# Reading the swaps in a nanobody against YdgT

The target is the transcription modulator YdgT from Salmonella paratyphi A.

Target sequence: MTVQDYLLKFRKISSLESLEKLFDHLNYTLTDDMDIVNMYRAADHRRAELVSGGRLFDVGQVPQSVWRYVQ

Starting nanobody, numbered sequentially along the chain: EVQLVESGGGVVQPGGSLRLSCAASGFTFSSIYMYWYRQAAGIERELIASIFVRDSTYYVDSVKGRFTISRDNSENTMYLQMNSLRAEDTGLYYCAREKSGGYPDSEDDYYWGQGTLVTVSS

Predicted structure:
């Protein structure tokens, strides 16, 4: 699955708590290295959206200043 | 212009250690996803480690516990510490960076260094 595919899954979630629950589940169940790395990228992207009040950003377009709020 | 230059490769006996460096220029190093790949003769490049925006890391199973990826944003340099080297670790080691404007689906979506050769032989 691509980064965009995982981002669409994470975009069904509106809270950081629920996102981290899905992230933990995927991290335990995925076995393909590229699927895992793509999932990690999408989770970071969605974390950035959620800390920005739920604002959606296009792939590659998260502002640099937002990343300092992502933990 | 984005440039990536690997260094630190060499010949080492099994069980030995090497530290690879990836000097980056042409961009702000922090907030960028970066990767180490390797390529043995006759096969395609394989992912071995990655470092993400929060300095979180991922390692493929074959190197987990032996290799450590890190970066120094003040020096624009990423590192790969390789311990307990084995013959199967022999290959050309590349650092890589995602191109802006998209998620990488293929090698064409990355900026690549020229590679540094690691040879593990007794």

All structures here are models, so every effect on binding is a prediction, not a measurement.

Variant 1. The nanobody receives Y35V, V53Y and E98Q, one swap in each binding loop (CDR1, CDR2 and CDR3). The starting design has no reliable placement on the target, so the old residues have no assignable partners. The trio is computed to be unfavorable. Its placement is also uncertain, leaving no contacts to explain why.

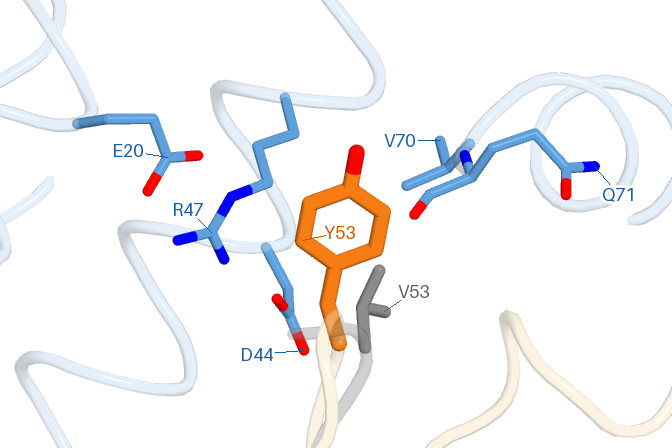
V53Y near target E20, D44 and R47, with the old binder overlaid on the new pose (old side chain gray, new orange, target residues blue). Dashes in these pictures mark polar contacts in a single prediction; the text goes by what most predictions agree on, which may be fewer bonds.

Variant 2. V53L and R54G in CDR2 join G101Q in CDR3, again replacing residues without defined partners. The computed effect is neutral. The nanobody still finds no convincing position, and the starting design remains the baseline.

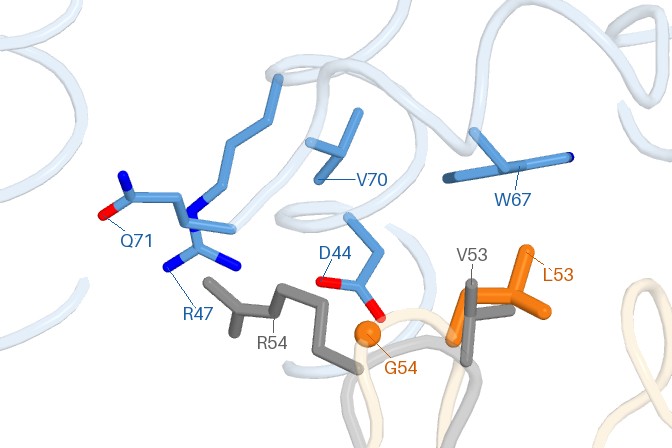
R54G and V53L beside target D44, R47 and W67.

Variant 3. Y33H in CDR1 is paired with V53L on the same unplaced baseline. This is computed to be strongly favorable, and both swaps carry forward. H33 now lies against target R41 and D44 and hydrogen-bonds to D44. L53 bonds to that aspartate through its backbone and nestles against it and target W67 and V70. A polar anchor beside hydrophobic packing plausibly settles the binder, though neither swap is tested alone.

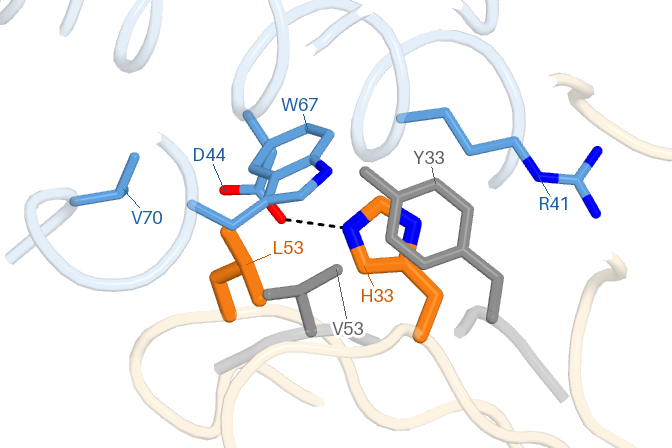
Y33H and V53L with target R41, D44, W67 and V70.

Variant 4. The swaps are S31T and R54G. Binder S31 touches target W67 and bonds through its backbone to Q64; R54 forms a salt bridge with target E20 and contacts R47, V70 and Q71. The result is computed to be probably unfavorable. T31 adds packing on target R68, but G54 only grazes Q71. Losing the salt bridge may outweigh the added contact.

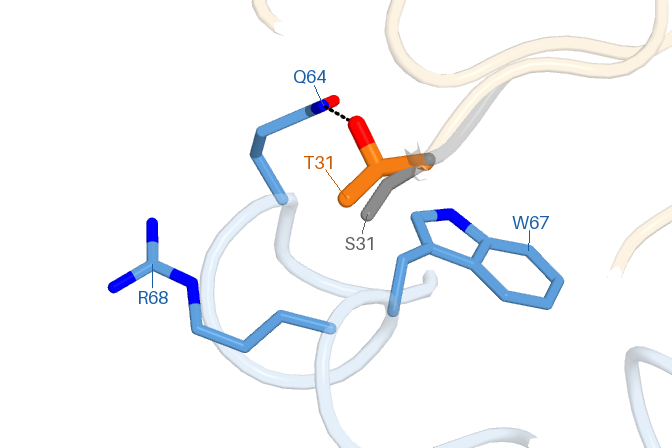
S31T with target Q64, W67 and R68.

Variant 5. L53S, R54S and G101M replace the leucine on target W67 and V70, the arginine paired with E20, and a glycine skimming G60 and Q61. Together they are computed to be unfavorable. Both serines hydrogen-bond to target D44 and M101 reaches W67, but binder H33 loses its D44 bond. The new contacts seem a poor trade for that bond, the V70 packing and the salt bridge.

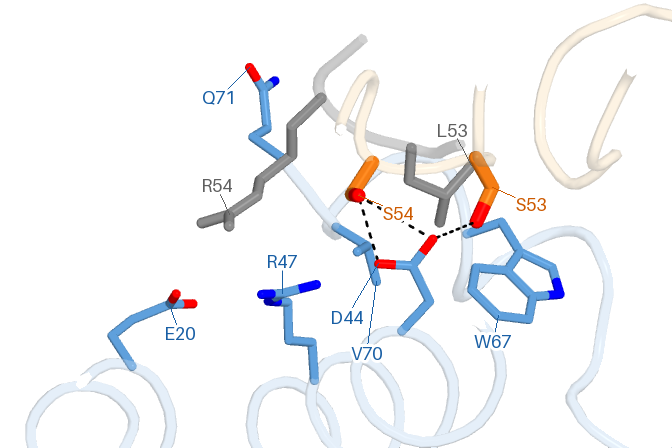
R54S and L53S among target E20, D44, W67 and V70.

Variant 6. S31T, at the serine beside target Q64 and W67, comes with S56R, at a CDR2 serine lacking a steady partner. The computation shows essentially no change. T31 again reaches target R68, while R56 rests on F23 and Y40 near R47. Repulsion from target R47 may cancel the extra packing.

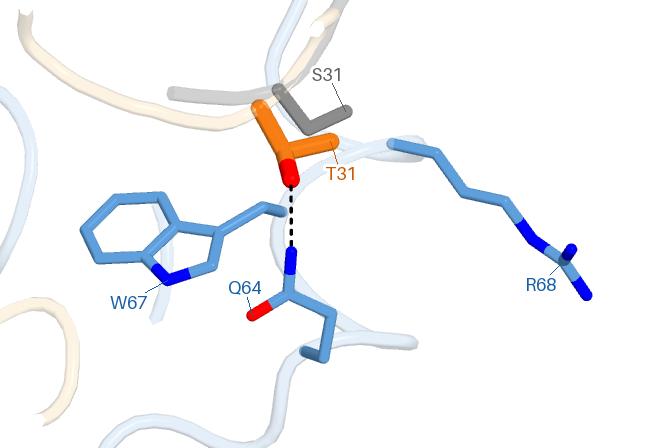
S31T beside target Q64, W67 and R68.

Variant 7. S31T now accompanies Y58H and G101Q. S31 meets target Q64 and W67, Y58 in CDR2 contacts D33, I36 and V37, and G101 hardly reaches the target. The set is computed to be favorable and becomes the baseline. H58 keeps the hydrogen bond to target D33, T31 adds R68, and Q101 leans on W67. Fuller packing around that tryptophan may help, but the credit cannot be divided.

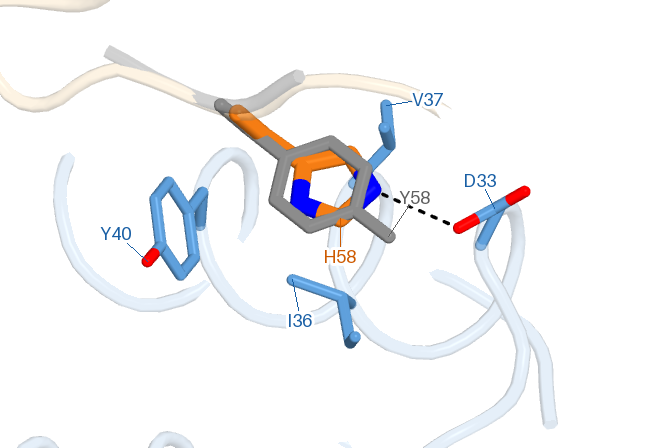
Y58H with target D33, I36, V37 and Y40.

Variant 8. R54Q and Q101F alter the partners of target E20 and W67, respectively. The pair is computed to be unfavorable. F101 stays on target W67 and adds a backbone bond to G60, while Q54 retains Q71. Neutral glutamine cannot form the salt bridge, a likely cost.

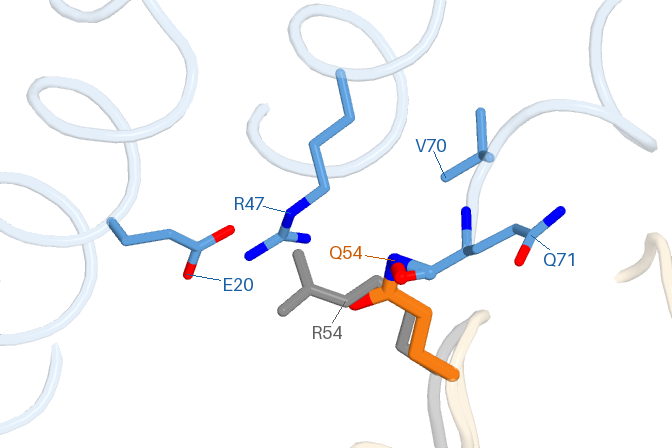
R54Q near target E20, R47 and Q71.

Variant 9. Y35Q changes a tyrosine hydrogen-bonded to target R41, and F52M a CDR2 ring lying on target V37 and Y40. The computed effect is strongly unfavorable. M52 keeps both neighbors, but Q35 scarcely reaches R41. Glutamine is probably too short for the bond, and flexible methionine may fill the space less well than a ring.

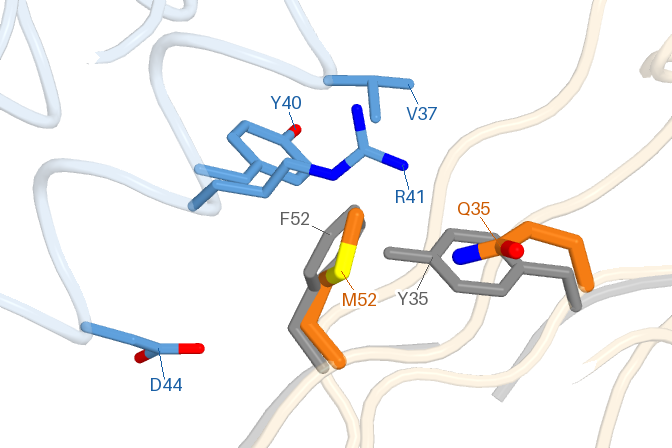
F52M and Y35Q with target V37, Y40 and R41.

Variant 10. L53V shortens the side chain on target D44, W67 and V70, and S56R replaces a serine now touching Y40. These swaps are computed to be unfavorable. V53 keeps its partners, but R56 approaches target R47 and binder R54 loses its bridge to E20. Crowded positive charge may displace R54, although variant 6 tolerates R56.

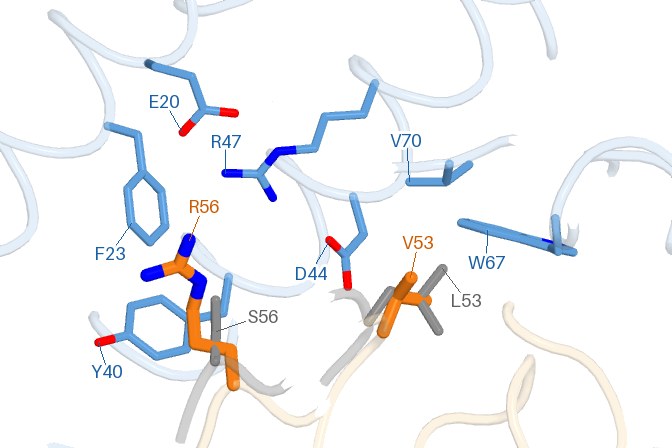
L53V and S56R among target E20, Y40, R47 and W67.

Variant 11. H33E and L53N change two residues that hydrogen-bond to target D44, the leucine also covering W67 and V70. The outcome is computed to be strongly unfavorable, and no dependable placement remains. Glutamate would likely repel D44, while polar asparagine is a poor match for the hydrophobic patch.

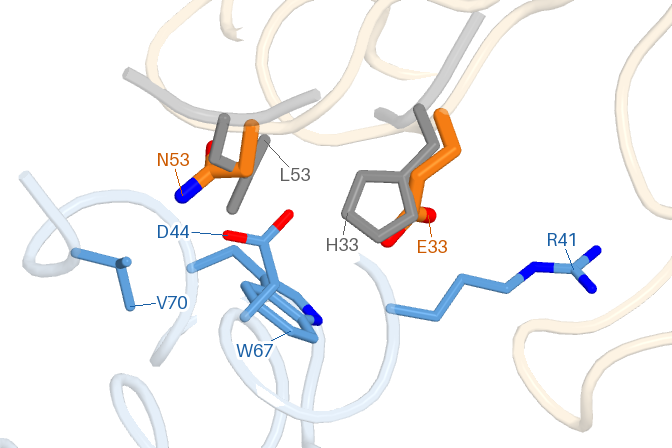
L53N and H33E with target R41, D44, W67 and V70.

Variant 12. T31M and F52W enlarge the threonine on target Q64, W67 and R68 and the phenylalanine on V37 and Y40. This pairing is computed to be highly unfavorable. M31 has no lasting contact. W52 extends to target R41, while binder H33 loses its packing there and Y35 its hydrogen bond, suggesting that the larger ring disturbs its neighbors.

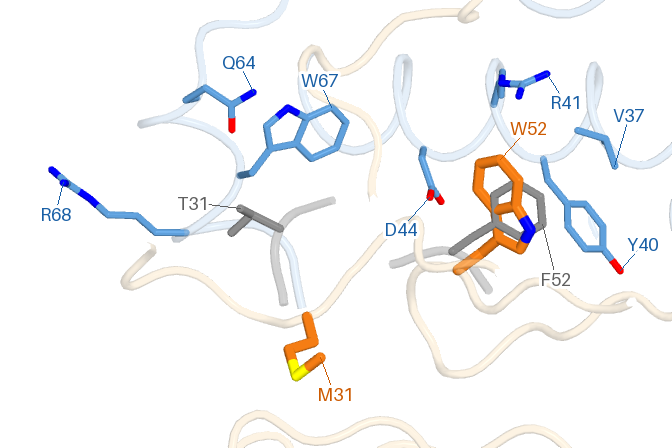
F52W and T31M near target Y40, R41, Q64 and W67.

Variant 13. T31S, E98R and Y103D replace the threonine at target Q64, W67 and R68, a glutamate salt-bridged to R41, and a CDR3 tyrosine on V3, R41 and V59. A strongly unfavorable effect is computed, with no trustworthy binding geometry. Reversing the charge facing target R41 is a plausible cause, though it is not isolated.

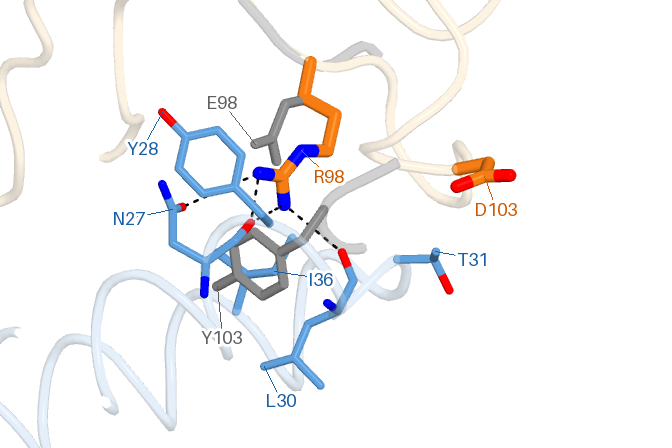
E98R and Y103D near target N27, Y28 and L30, with the old binder overlaid on the new pose.

Variant 14. S56W replaces the serine against target Y40, and Y103D the tyrosine on V3, R41 and V59. The combination is computed to be favorable, so both enter the baseline. W56 spans target F23 and Y40; D103 keeps only V3, while binder P104 takes up contact with R41. Tryptophan may help by covering an aromatic patch without adding charge, but the aspartate could also contribute.

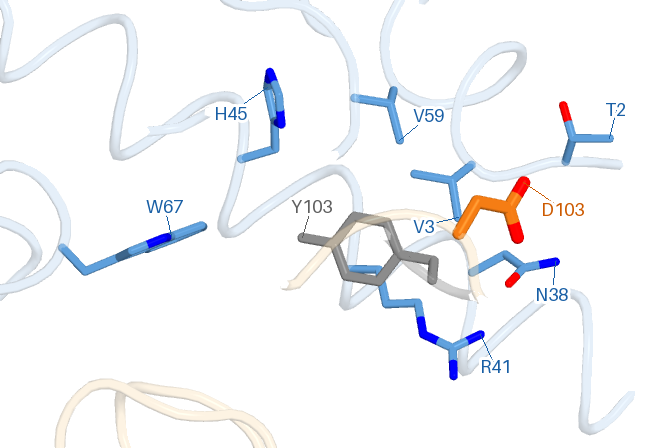
Y103D with target V3, R41 and V59.

Variant 15. L53K, W56V and Q101L change the leucine on target D44, W67 and V70, the tryptophan on F23 and Y40, and the glutamine on W67. They are computed to be strongly unfavorable, and the placement becomes unreliable. Burying lysine's charge and shrinking the aromatic contact could both be costly.

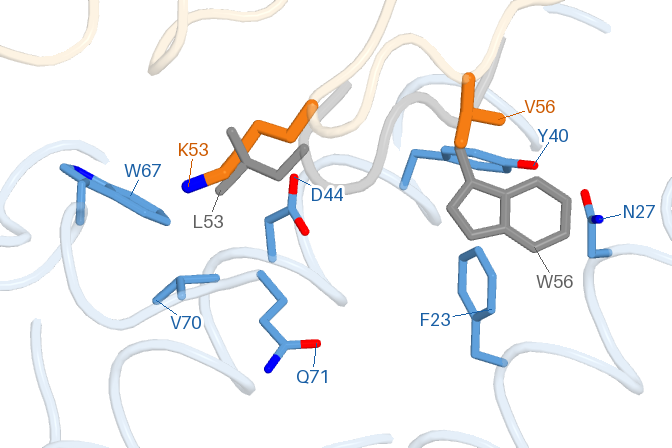
L53K and W56V among target F23, Y40, W67 and V70.

Variant 16. H33Y, W56R and D103W act on the histidine at target R41 and D44, the tryptophan at F23 and Y40, and the aspartate at V3. The computed result is highly unfavorable. Y33 keeps the histidine's contacts, and W103 spreads widely, reaching target Q4, L7 and H45. However, R56 sits near target R47, binder L53 loses its D44 bond, and binder T31 leaves W67 and R68. New surface apparently fails to repay disruption elsewhere.

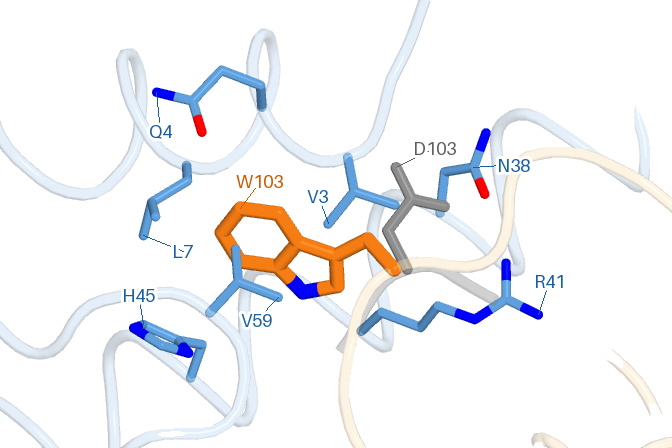
D103W with target V3, Q4, L7, R41 and H45.

Variant 17. T31S, L53V and Q101G restore starting residues at three positions that touch target W67. The reversal is computed to be strongly unfavorable. S31 and V53 still meet W67, but S31 gives up target Q64 and R68, and G101 trades W67 for a backbone bond to G60. Smaller side chains probably enclose the tryptophan less snugly.

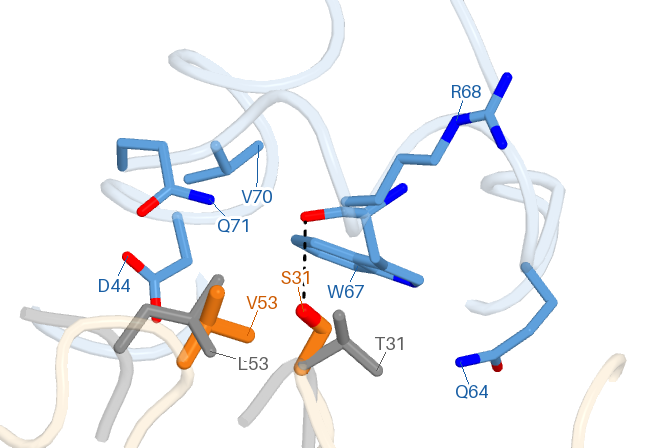
L53V and T31S beside target D44, Q64, W67 and R68.

Variant 18. H58Y, G102K and D103Y replace the histidine on target D33, I36 and V37, a glycine brushing R41 and its surroundings, and the aspartate on V3. This variant is computed to be highly unfavorable and cannot be placed with confidence. Both tyrosines occur in an earlier, well-placed baseline, so suspicion falls on lysine, which adds bulk and positive charge near target R41.

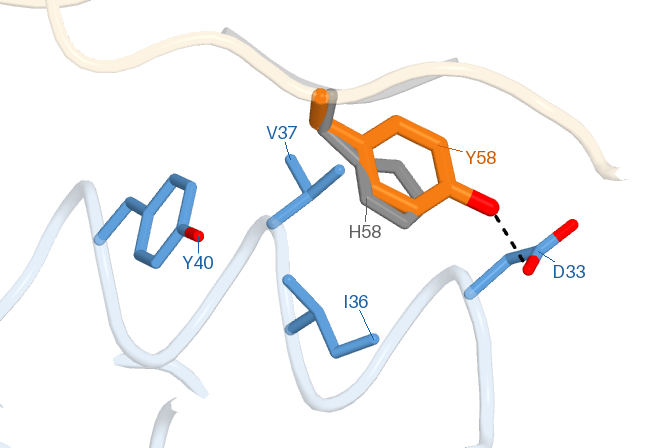
H58Y with target D33, I36, V37 and Y40.

Variant 19. W56R replaces the ring on target F23 and Y40, and S100E a CDR3 serine just grazing G60. The effect is computed to be strongly unfavorable. E100 makes only glancing contacts. R56 keeps the aromatic partners but nears target R47, and binder R54 loses its E20 bridge, again suggesting charge crowding.

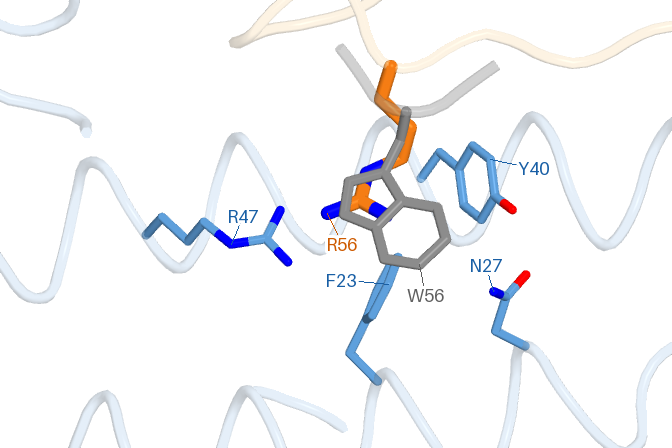
W56R near target F23, Y40 and R47.

The best design is variant 14, which carries S31T, Y33H, V53L, S56W, Y58H, G101Q and Y103D. It is computed to be far more favorable than the start, with a confidently modeled interface.

Final sequence: EVQLVESGGGVVQPGGSLRLSCAASGFTFSTIHMYWYRQAAGIERELIASIFLRDWTHYVDSVKGRFTISRDNSENTMYLQMNSLRAEDTGLYYCAREKSQGDPDSEDDYYWGQGTLVTVSS

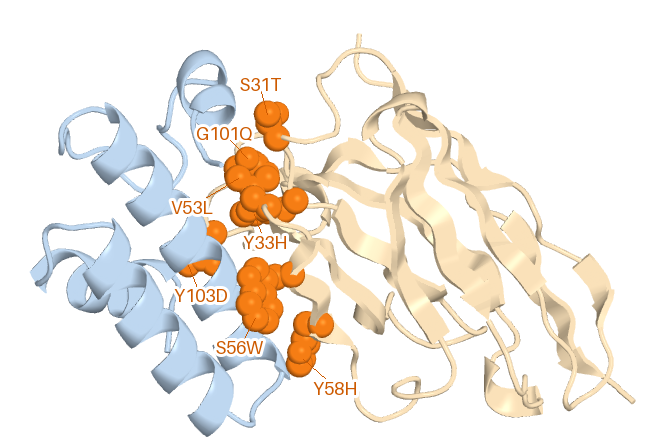
The final complex, with the target pale blue, the binder pale orange and side chains that differ from the start as orange spheres.

The predictions favor a binder that meets target R41 and D44 with well-matched polar groups. Binder H33 and the backbone at 53 bond to D44, while Y35, E98 and Y110 engage R41. Around this center they favor fitted packing: binder F52 and W56 on the target's F23, V37 and Y40 patch, and binder T31, L53 and Q101 around target W67. Binder H58 bonds to target D33, and a positive side chain at 54 pairs with target E20.

Because the swaps come in groups, the cautions are inferences. The models argue against positive charge at binder positions 98 and 102, arginine in place of W56, an acid at 33, small or polar side chains at 53, and extra bulk at 31 and 52. Added contact area tends not to be rewarded when it disturbs the anchors already in place.